Designing a minibinder for the mixed surface of GrpE

How can a small protein grip a surface that is both oily and charged? The site here, on GrpE from Bacillota, spans helix, strand and loop, with nonpolar side chains lying among acidic and basic ones. A binder has to cover the nonpolar patches without leaving buried charges short of partners.

The target sequence is: MQERDEKKVDDLEEIEDADYVVLEKDSNDLEEDVKESDGLEEDVNESKDLEVEELKNQLVRLSADFANYKKRTEKEKKEYVELGVRKLTLDLLPVLDNLERALNSIEEFAKDDEIFKGITIIDDQILEVLKKNGIEVIEAKGKKFDPNLHHAVALVETEDGESDEVVDVLQKGFKINDIVIRPSMVTVSKNN

The starting binder, 64 residues long, is: GKLYMDEYMFKYLLETAERNPSFLVEILREPKEVEDGSGRRYRVYEMLINGKEYTVYVEIEDEQ

Modelled complex:
């Protein structure tokens, strides 16, 4: 009965989802099928209206699913970019560490030298590029020690009774959008 | 500067340098043993850590 195909009269509206037949139209609307040809024509149109309604409901659900898929896909694209930036940064950190170690080892002898000053500026420029990409140095010197951000490898005596403050940064830590990539390696004060 | 640590922290420092080639640790002289006024004993290293010189006091434990 619902297998009747009509090419040109299928413009009728108001169909419900066919997969949920129990919750759609009440079967009480079924009449005995002995009516005039007018009644038969109405039954065919009503069946077509129900099919159109079901197709419309399926289309609405598919459109919602597609919108959700697009939203998820756009989120995943952003995550892939961030993953790529994280990977590159992790590979770059040893190079940056070596640069800063070299600067540290000659600072007392070369701090007024134009080459030293120039390399120091380049180091600062690298850090600024990282910052533009959401990669920040974990600030530690002069801050209170925080085991979530800092890794203490040694203690330093202080004369003032101030404890648990970061005194020196032995290696810079970095974070991406508040997620720690690497903690800062620090020395921490102890009260004597 | 002077740094104080126990043997676990010192081992961790050396292991960090082993795993991280950009974190260089260099012992400059033979270590010495010293004792402070409270009787605590230390092994003292003169070290270069990432290009900076430190005197590192490693506490020597004598019990379980």
């Amino acid at each position: 009965m619902q297998e009747r195909d009509e090419k040109k009269v299928d413009d009728l509206e108001e169909i419900e989802d066919a997969d949920y037949v129990v919750l759609e139209k009440d079967s009480n609307d079924l009449e005995e099928d002995v009516k005039e040809s007018d009644g038969l024509e109405e039954d065919v149109n009503e069946s077509k209206d129900l099919e159109v309604e079901e197709l419309k409901n399926q289309l609405v659900r598919l459109s919602a699913d597609f919108a959700n898929y697009k939203k998820r896909t756009e989120k995943e694209k952003k995550e892939y970019v961030e993953l790529g930036v994280r990977k590159l940064t992790l590979d770059l950190l040893p190079v940056l560490d070596n640069l800063e170690r070299a600067l540290n080892s000659i600072e007392e002898f070369a701090k007024d030298d134009e080459i030293f000053k120039g390399i120091t500026i380049i180091d600062d420029q690298i850090l600024e590029v990282l910052k533009k990409n959401g990669i920040e140095v974990i600030e530690a010197k002069g801050k209170k020690f925080d085991p979530n951000l800092h890794h203490a490898v040694a203690l330093v005596e202080t004369e003032d009774g101030e404890s648990d403050e970061v005194v020196d940064v032995l290696q810079k830590g970095f974070k991406i959008n508040d997620i720690v990539i690497r903690p800062s390696m620090v020395t921490v004060s102890k009260n004597n | 500067g002077k740094l104080y640590m126990d043997e676990y922290m010192f081992k961790y420092l050396l292991e960090t340098a082993e795993r991280n080639p950009s974190f260089l640790v260099e012992i400059l002289r033979e270590p010495k043993e010293v004792e402070d006024g409270s009787g605590r004993r230390y092994r003292v290293y003169e070290m270069l850590i990432n290009g900076k010189e430190y005197t590192v006091y490693v506490e020597i434990e004598d019990e379980q």

All structures and binding effects described here are computed predictions, and none is a laboratory measurement. Each step mutates the current lead, the best design so far, and is compared with it.

Step 1. What happens on changing Leu24 to Asn? This binder loop residue rests against the target's Arg101.

Result: Predicted affinity is about the same, and the starting design remains the current lead. The model cannot place the mutant with confidence, so it is unclear what the polar amide does beside the arginine.

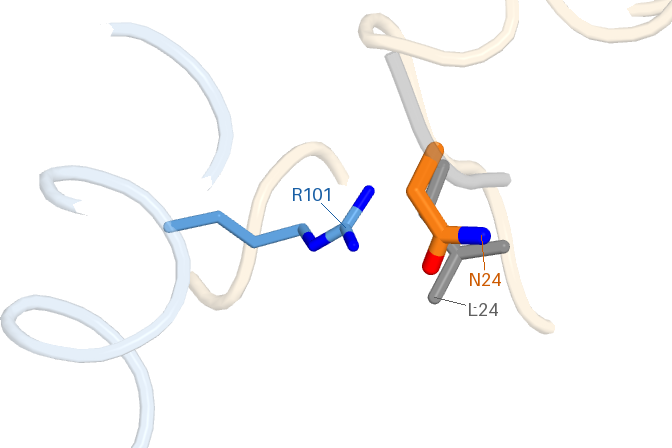
Leu24 to Asn beside Arg101, with the old side chain in gray, the new one in orange and target residues in blue. Throughout, dashed lines are the polar contacts of just the one model drawn; the description keeps to bonds found in a majority of the models.

Step 2. How does the binder respond to Tyr12 to Leu, Leu24 to Phe, Asn50 to Leu and Tyr54 to Met together? Helix residue Tyr12 lies on the target's His151 and Val153, while loop residues Leu24 and Asn50 touch its Arg101. Asn50 also hydrogen bonds to the backbone of target Leu170, and strand residue Tyr54 leans on that leucine while bonding to target Asp168.

Result: By the model, binding is about as likely as before, and the mutations are dropped. The set trades polar groups for nonpolar ones, but with no reliable pose, individual gains and losses cannot be traced.

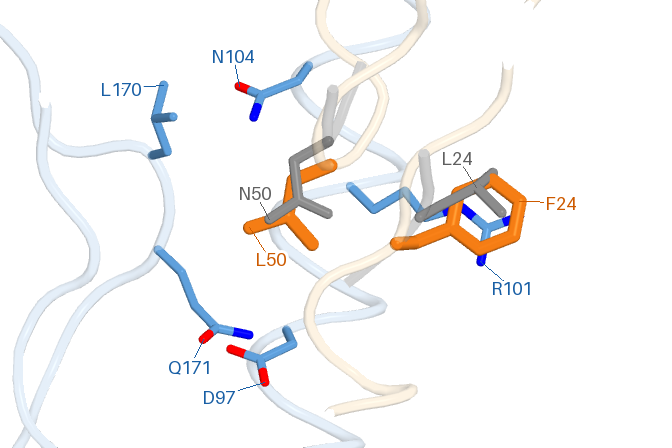
Asn50 to Leu and Leu24 to Phe, with target Asp97, Arg101, Asn104, Leu170 and Gln171.

Step 3. What follows from Tyr4 to Gln? This binder strand residue pairs backbone to backbone with the target's Leu155, and it both touches and hydrogen bonds to target Glu157.

Result: No clear change in affinity is expected, so Tyr4 stays. Glutamine could in principle keep the backbone pairing, but its placement is too uncertain to tell.

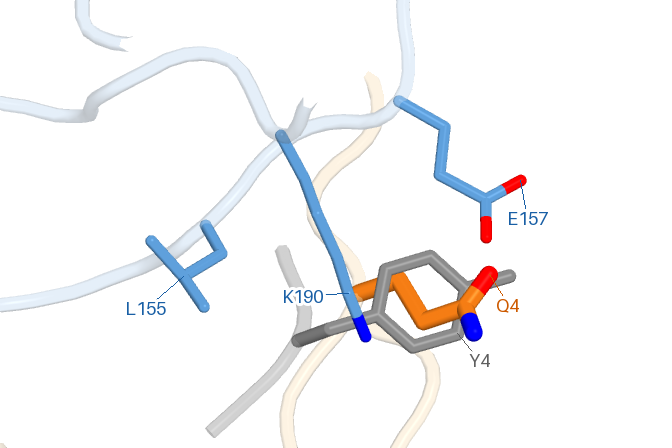
Tyr4 to Gln, with target Leu155, Glu157 and Lys190.

Step 4. What about Ser22 to Gly with Asn50 to Ser? Loop residue Ser22 sits against the target's Pro94 and Asp97, hydrogen bonding to the latter. Asn50 touches target Arg101 and bonds to the backbone of target Leu170.

Result: The modelled interface holds roughly level, and neither mutation is kept. Gly22 only grazes the target helix, while Ser50 preserves the bond to Leu170. The contacts given up apparently count for little in this design, or their loss is offset.

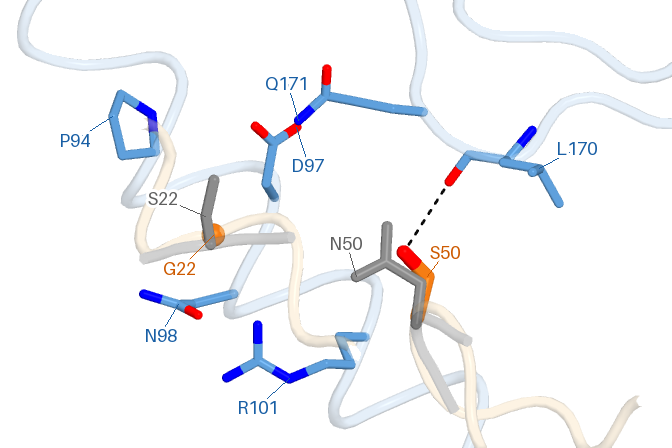
Ser22 to Gly and Asn50 to Ser, with target Pro94, Asp97, Asn98, Arg101, Leu170 and Gln171.

Step 5. What do Tyr12 to Phe and Lys52 to Arg do as a pair? Tyr12 covers the target's His151 and Val153, and strand residue Lys52 lies against its Asn104.

Result: The pair is expected to enhance affinity, and this design becomes the current lead. Phe12 keeps the same neighbours without a hydroxyl, and Arg52 adds a hydrogen bond to Asn104. A less polar ring may suit the valine, and arginine offers more hydrogen bond donors than lysine, but the credit cannot be divided.

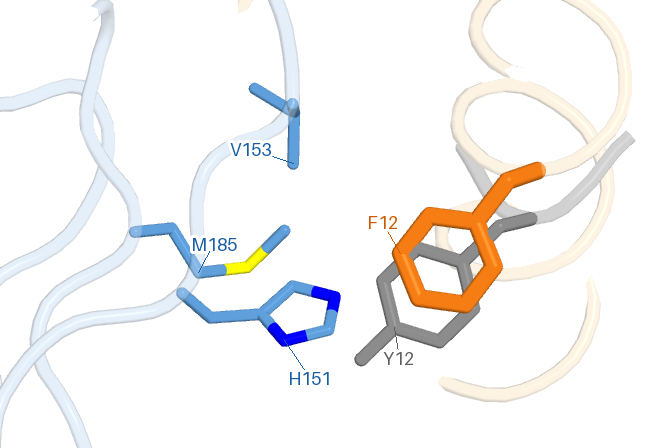
Tyr12 to Phe, with target His151, Val153 and Met185.

Step 6. What if the mutation is Arg52 to Thr? The binder's arginine touches and hydrogen bonds to the target's Asn104.

Result: The mutant is less likely to bind, by the model, and Arg52 is retained. No dependable pose emerges, though a short, neutral threonine plausibly lacks the reach or charge useful here.

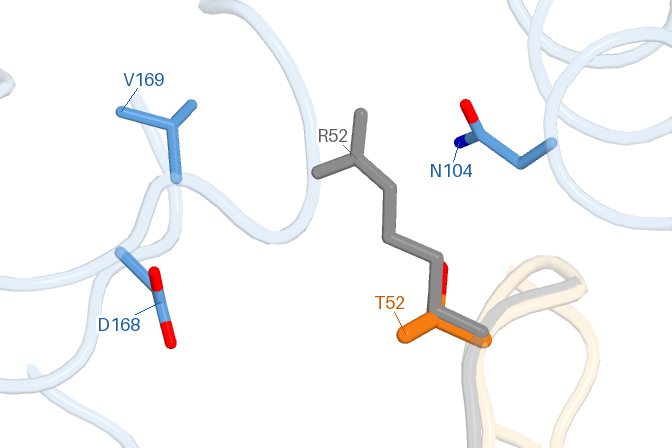
Arg52 to Thr, with target Asn104, Asp168 and Val169.

Step 7. And how does Arg52 to Gln fare? It replaces the same partner of target Asn104 with a fairly long amide.

Result: The modelled interface deteriorates, leaving the current lead in place. The pose is again uncertain. Since glutamine can also donate hydrogen bonds, arginine's advantage may lie in its positive charge or extra length.

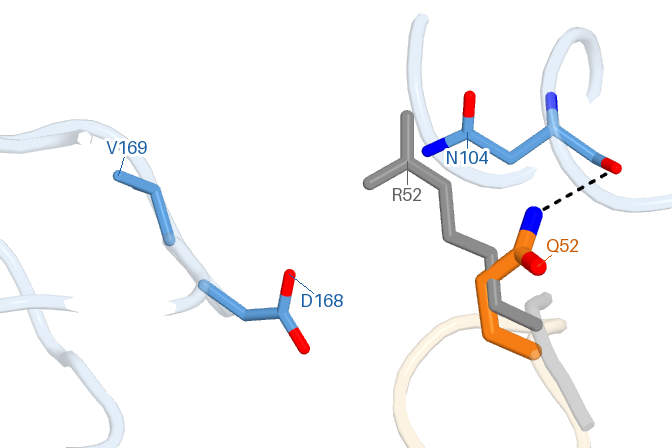
Arg52 to Gln, with target Asn104, Asp168 and Val169.

Step 8. What comes of Leu24 to Pro? The binder's leucine still rests on the target's Arg101.

Result: The modelled interface improves, and Pro24 joins the current lead. Proline keeps the Arg101 contact, while other binder residues shift. Tyr4 gains packing against target Leu155 and Lys190. Asn50 and Arg52 release target Asn104, and Arg52 forms a salt bridge with target Asp168. Proline restricts the backbone, so it may settle the loop into a better fit, which asparagine and phenylalanine would not do in the same way.

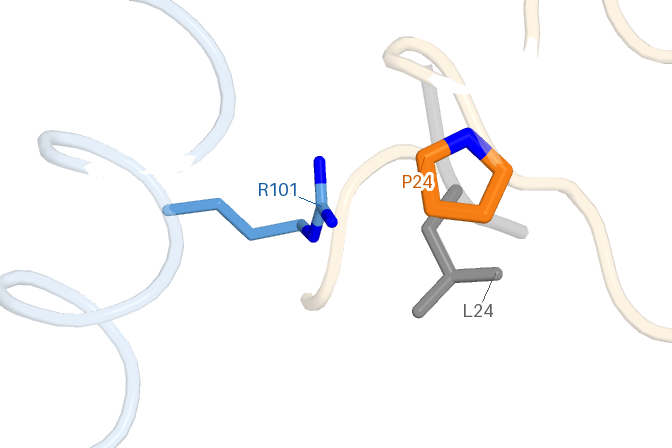
Leu24 to Pro beside target Arg101.

Step 9. What is the combined effect of Ser22 to Gly, Pro24 to Leu, Arg52 to Lys and Ile60 to Leu? Ser22 touches the target's Pro94 and Asp97, with hydrogen bonds to Asp97 and, through the backbone, Arg101. Pro24 also meets Arg101. Arg52 pairs with target Asp168 and bonds to the backbone of target Val169, while loop residue Ile60 has no lasting contact.

Result: This set is expected to reduce affinity sharply and is discarded. The model finds no trustworthy pose. Undoing Pro24 probably contributes, given step 8, but the other mutations may share the blame.

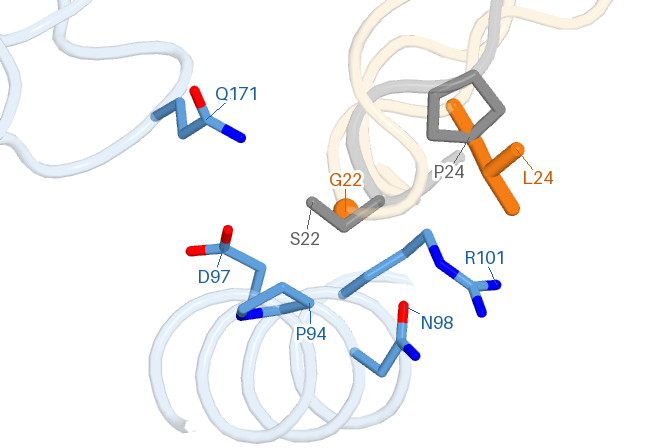
Ser22 to Gly and Pro24 to Leu, with target Pro94, Asp97, Asn98, Arg101 and Gln171.

Step 10. How do Glu7 to Gln and Ser22 to Gly play out? Helix residue Glu7 makes no steady contact with the target, and Ser22 engages its Pro94, Asp97 and Arg101.

Result: By the model, this design is far less likely to bind, and the current lead stands. Gln7 stays clear of the target, and Gly22 merely brushes it. Elsewhere, binder Tyr4, Met9 and Arg52 lose contact with target Lys190, Ala154 and Val169, respectively. Serine's bonds may help position this version of the binder, although an effect of Gln7 cannot be excluded.

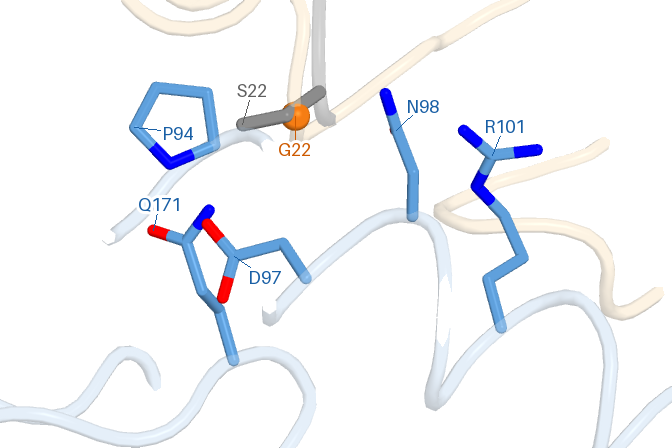
Ser22 to Gly, with target Pro94, Asp97, Asn98, Arg101 and Gln171.

Step 11. What happens with Pro21 to Asp and Ser22 to Glu? Loop residue Pro21 scarcely reaches the target's Asn98, while Ser22 touches its Pro94 and bonds to its Asp97 and Arg101.

Result: The modelled interface deteriorates greatly, so both mutations are set aside. Without a confident pose, the cause is conjecture: the new acids may repel Asp97, and losing proline may loosen the loop.

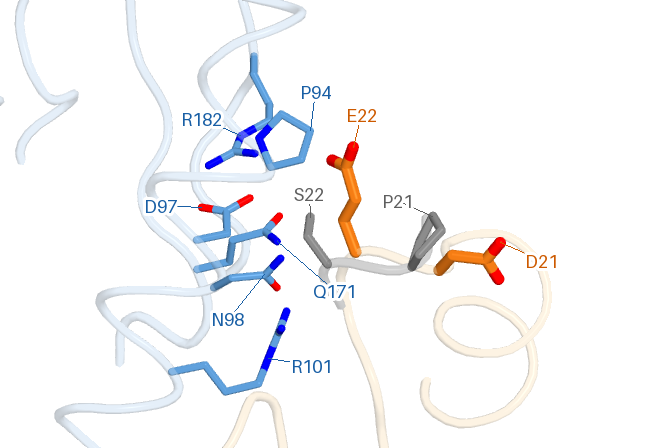
Pro21 to Asp and Ser22 to Glu, with target Pro94, Asp97, Asn98, Arg101, Gln171 and Arg182.

Step 12. What does Asn20 to Asp do alone? This binder loop residue makes only glancing contact with the target's Gln171.

Result: A large drop in affinity is predicted, and Asn20 stays. Asp20 makes the same faint contact, so the contacts do not explain the loss. Perhaps this loop shape brings the new charge toward the target without giving it a partner.

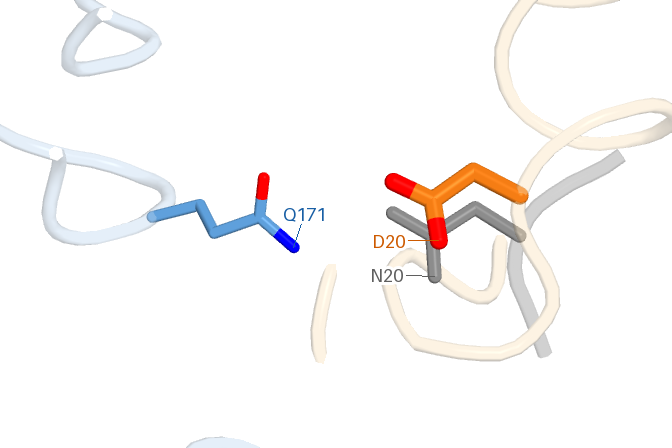
Asn20 to Asp beside target Gln171.

Step 13. Where does Pro21 to Leu take the design? The binder's proline lies just within reach of the target's Asn98.

Result: The mutation is expected to reduce affinity and is not kept. Leu21 only skims target Asn98 and Arg101. As may be true in step 11, the loop could be giving up useful stiffness for little in return.

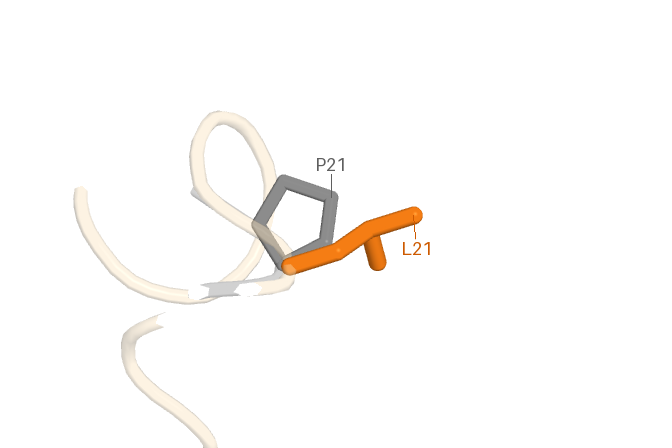
Pro21 to Leu, with no target residue near enough to be drawn.

Step 14. What results from combining Asn20 to Asp, Ser22 to Gly, Tyr54 to Phe and Glu63 to Asn? Asn20 grazes the target's Gln171, and Ser22 engages its Pro94, Asp97 and Arg101. Tyr54 now just packs against target Leu170, and loop residue Glu63 has no steady contact.

Result: The combination is more likely to bind, by the model, and becomes the current lead. Asp20 now forms a salt bridge with target Arg182 and a hydrogen bond to Gln171, despite lying near the like charge of Asp97. Gly22 touches the target only lightly, and binder Pro21 settles onto Pro94. Phe54 stays on Leu170, Asn63 remains out of contact, and Arg52 loses its bond to target Val169.

Glycine may let the loop bend so that Asp20 reaches its partners, which would explain why Asp20 fares differently alone. Still, no variant isolates that pair, and Phe54 or Asn63 may contribute.

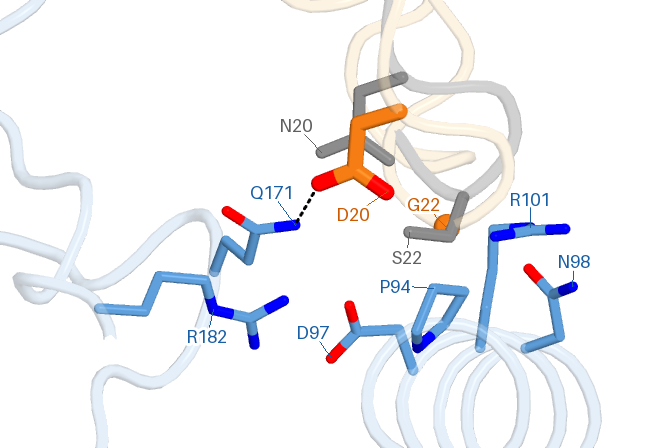
Asn20 to Asp and Ser22 to Gly, with target Pro94, Asp97, Asn98, Arg101, Gln171 and Arg182.

Step 15. What is the effect of Arg52 to Asn? The binder's arginine forms a salt bridge with the target's Asp168.

Result: Predicted affinity falls, so Arg52 remains. Asn52 holds no steady contact with the target. Like threonine and glutamine, it is shorter than arginine and uncharged, which probably makes it a poorer match for this spot.

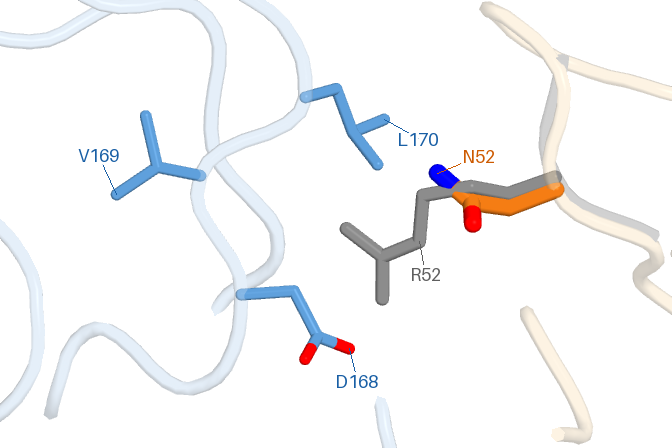
Arg52 to Asn, with target Asp168, Val169 and Leu170.

The best design overall comes from step 14. It carries Phe12, Asp20, Gly22, Pro24, Arg52, Phe54 and Asn63, and the model places it confidently and rates it far more likely to bind than the start.

Its sequence is: GKLYMDEYMFKFLLETAERDPGFPVEILREPKEVEDGSGRRYRVYEMLINGREFTVYVEIEDNQ

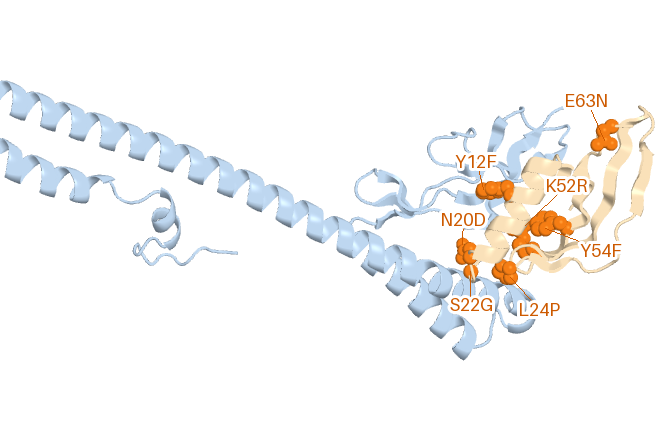
The whole final complex, with the target in pale blue, the binder in pale orange and side chains that differ from the start as orange spheres.

So what does this target want? The predictions favor nonpolar cover for its strands and the adjoining loop. Binder Leu3, Met5 and Met9 gather around target Ala154, beside the backbone pairing of Tyr4 with Leu155. Phe12 covers target His151, Val153 and Met185, while Phe23 and Phe54 rest on target Leu170. These contacts describe the final model, and most are not tested individually.

Among the polar contacts, the predictions favor a long, positive side chain at binder position 52, facing target Asp168, while Asn50 bonds to target Arg101 and the Leu170 backbone. In the binder loop, they favor prolines at 21 and 24, against target Pro94 and Arg101. An acid at 20, paired with target Arg182, is favored only in company with Gly22, Phe54 and Asn63. The changes to avoid, by the model, are shorter neutral residues at 52, removal of either proline, acids at 21 and 22 together, and Asp20 introduced alone.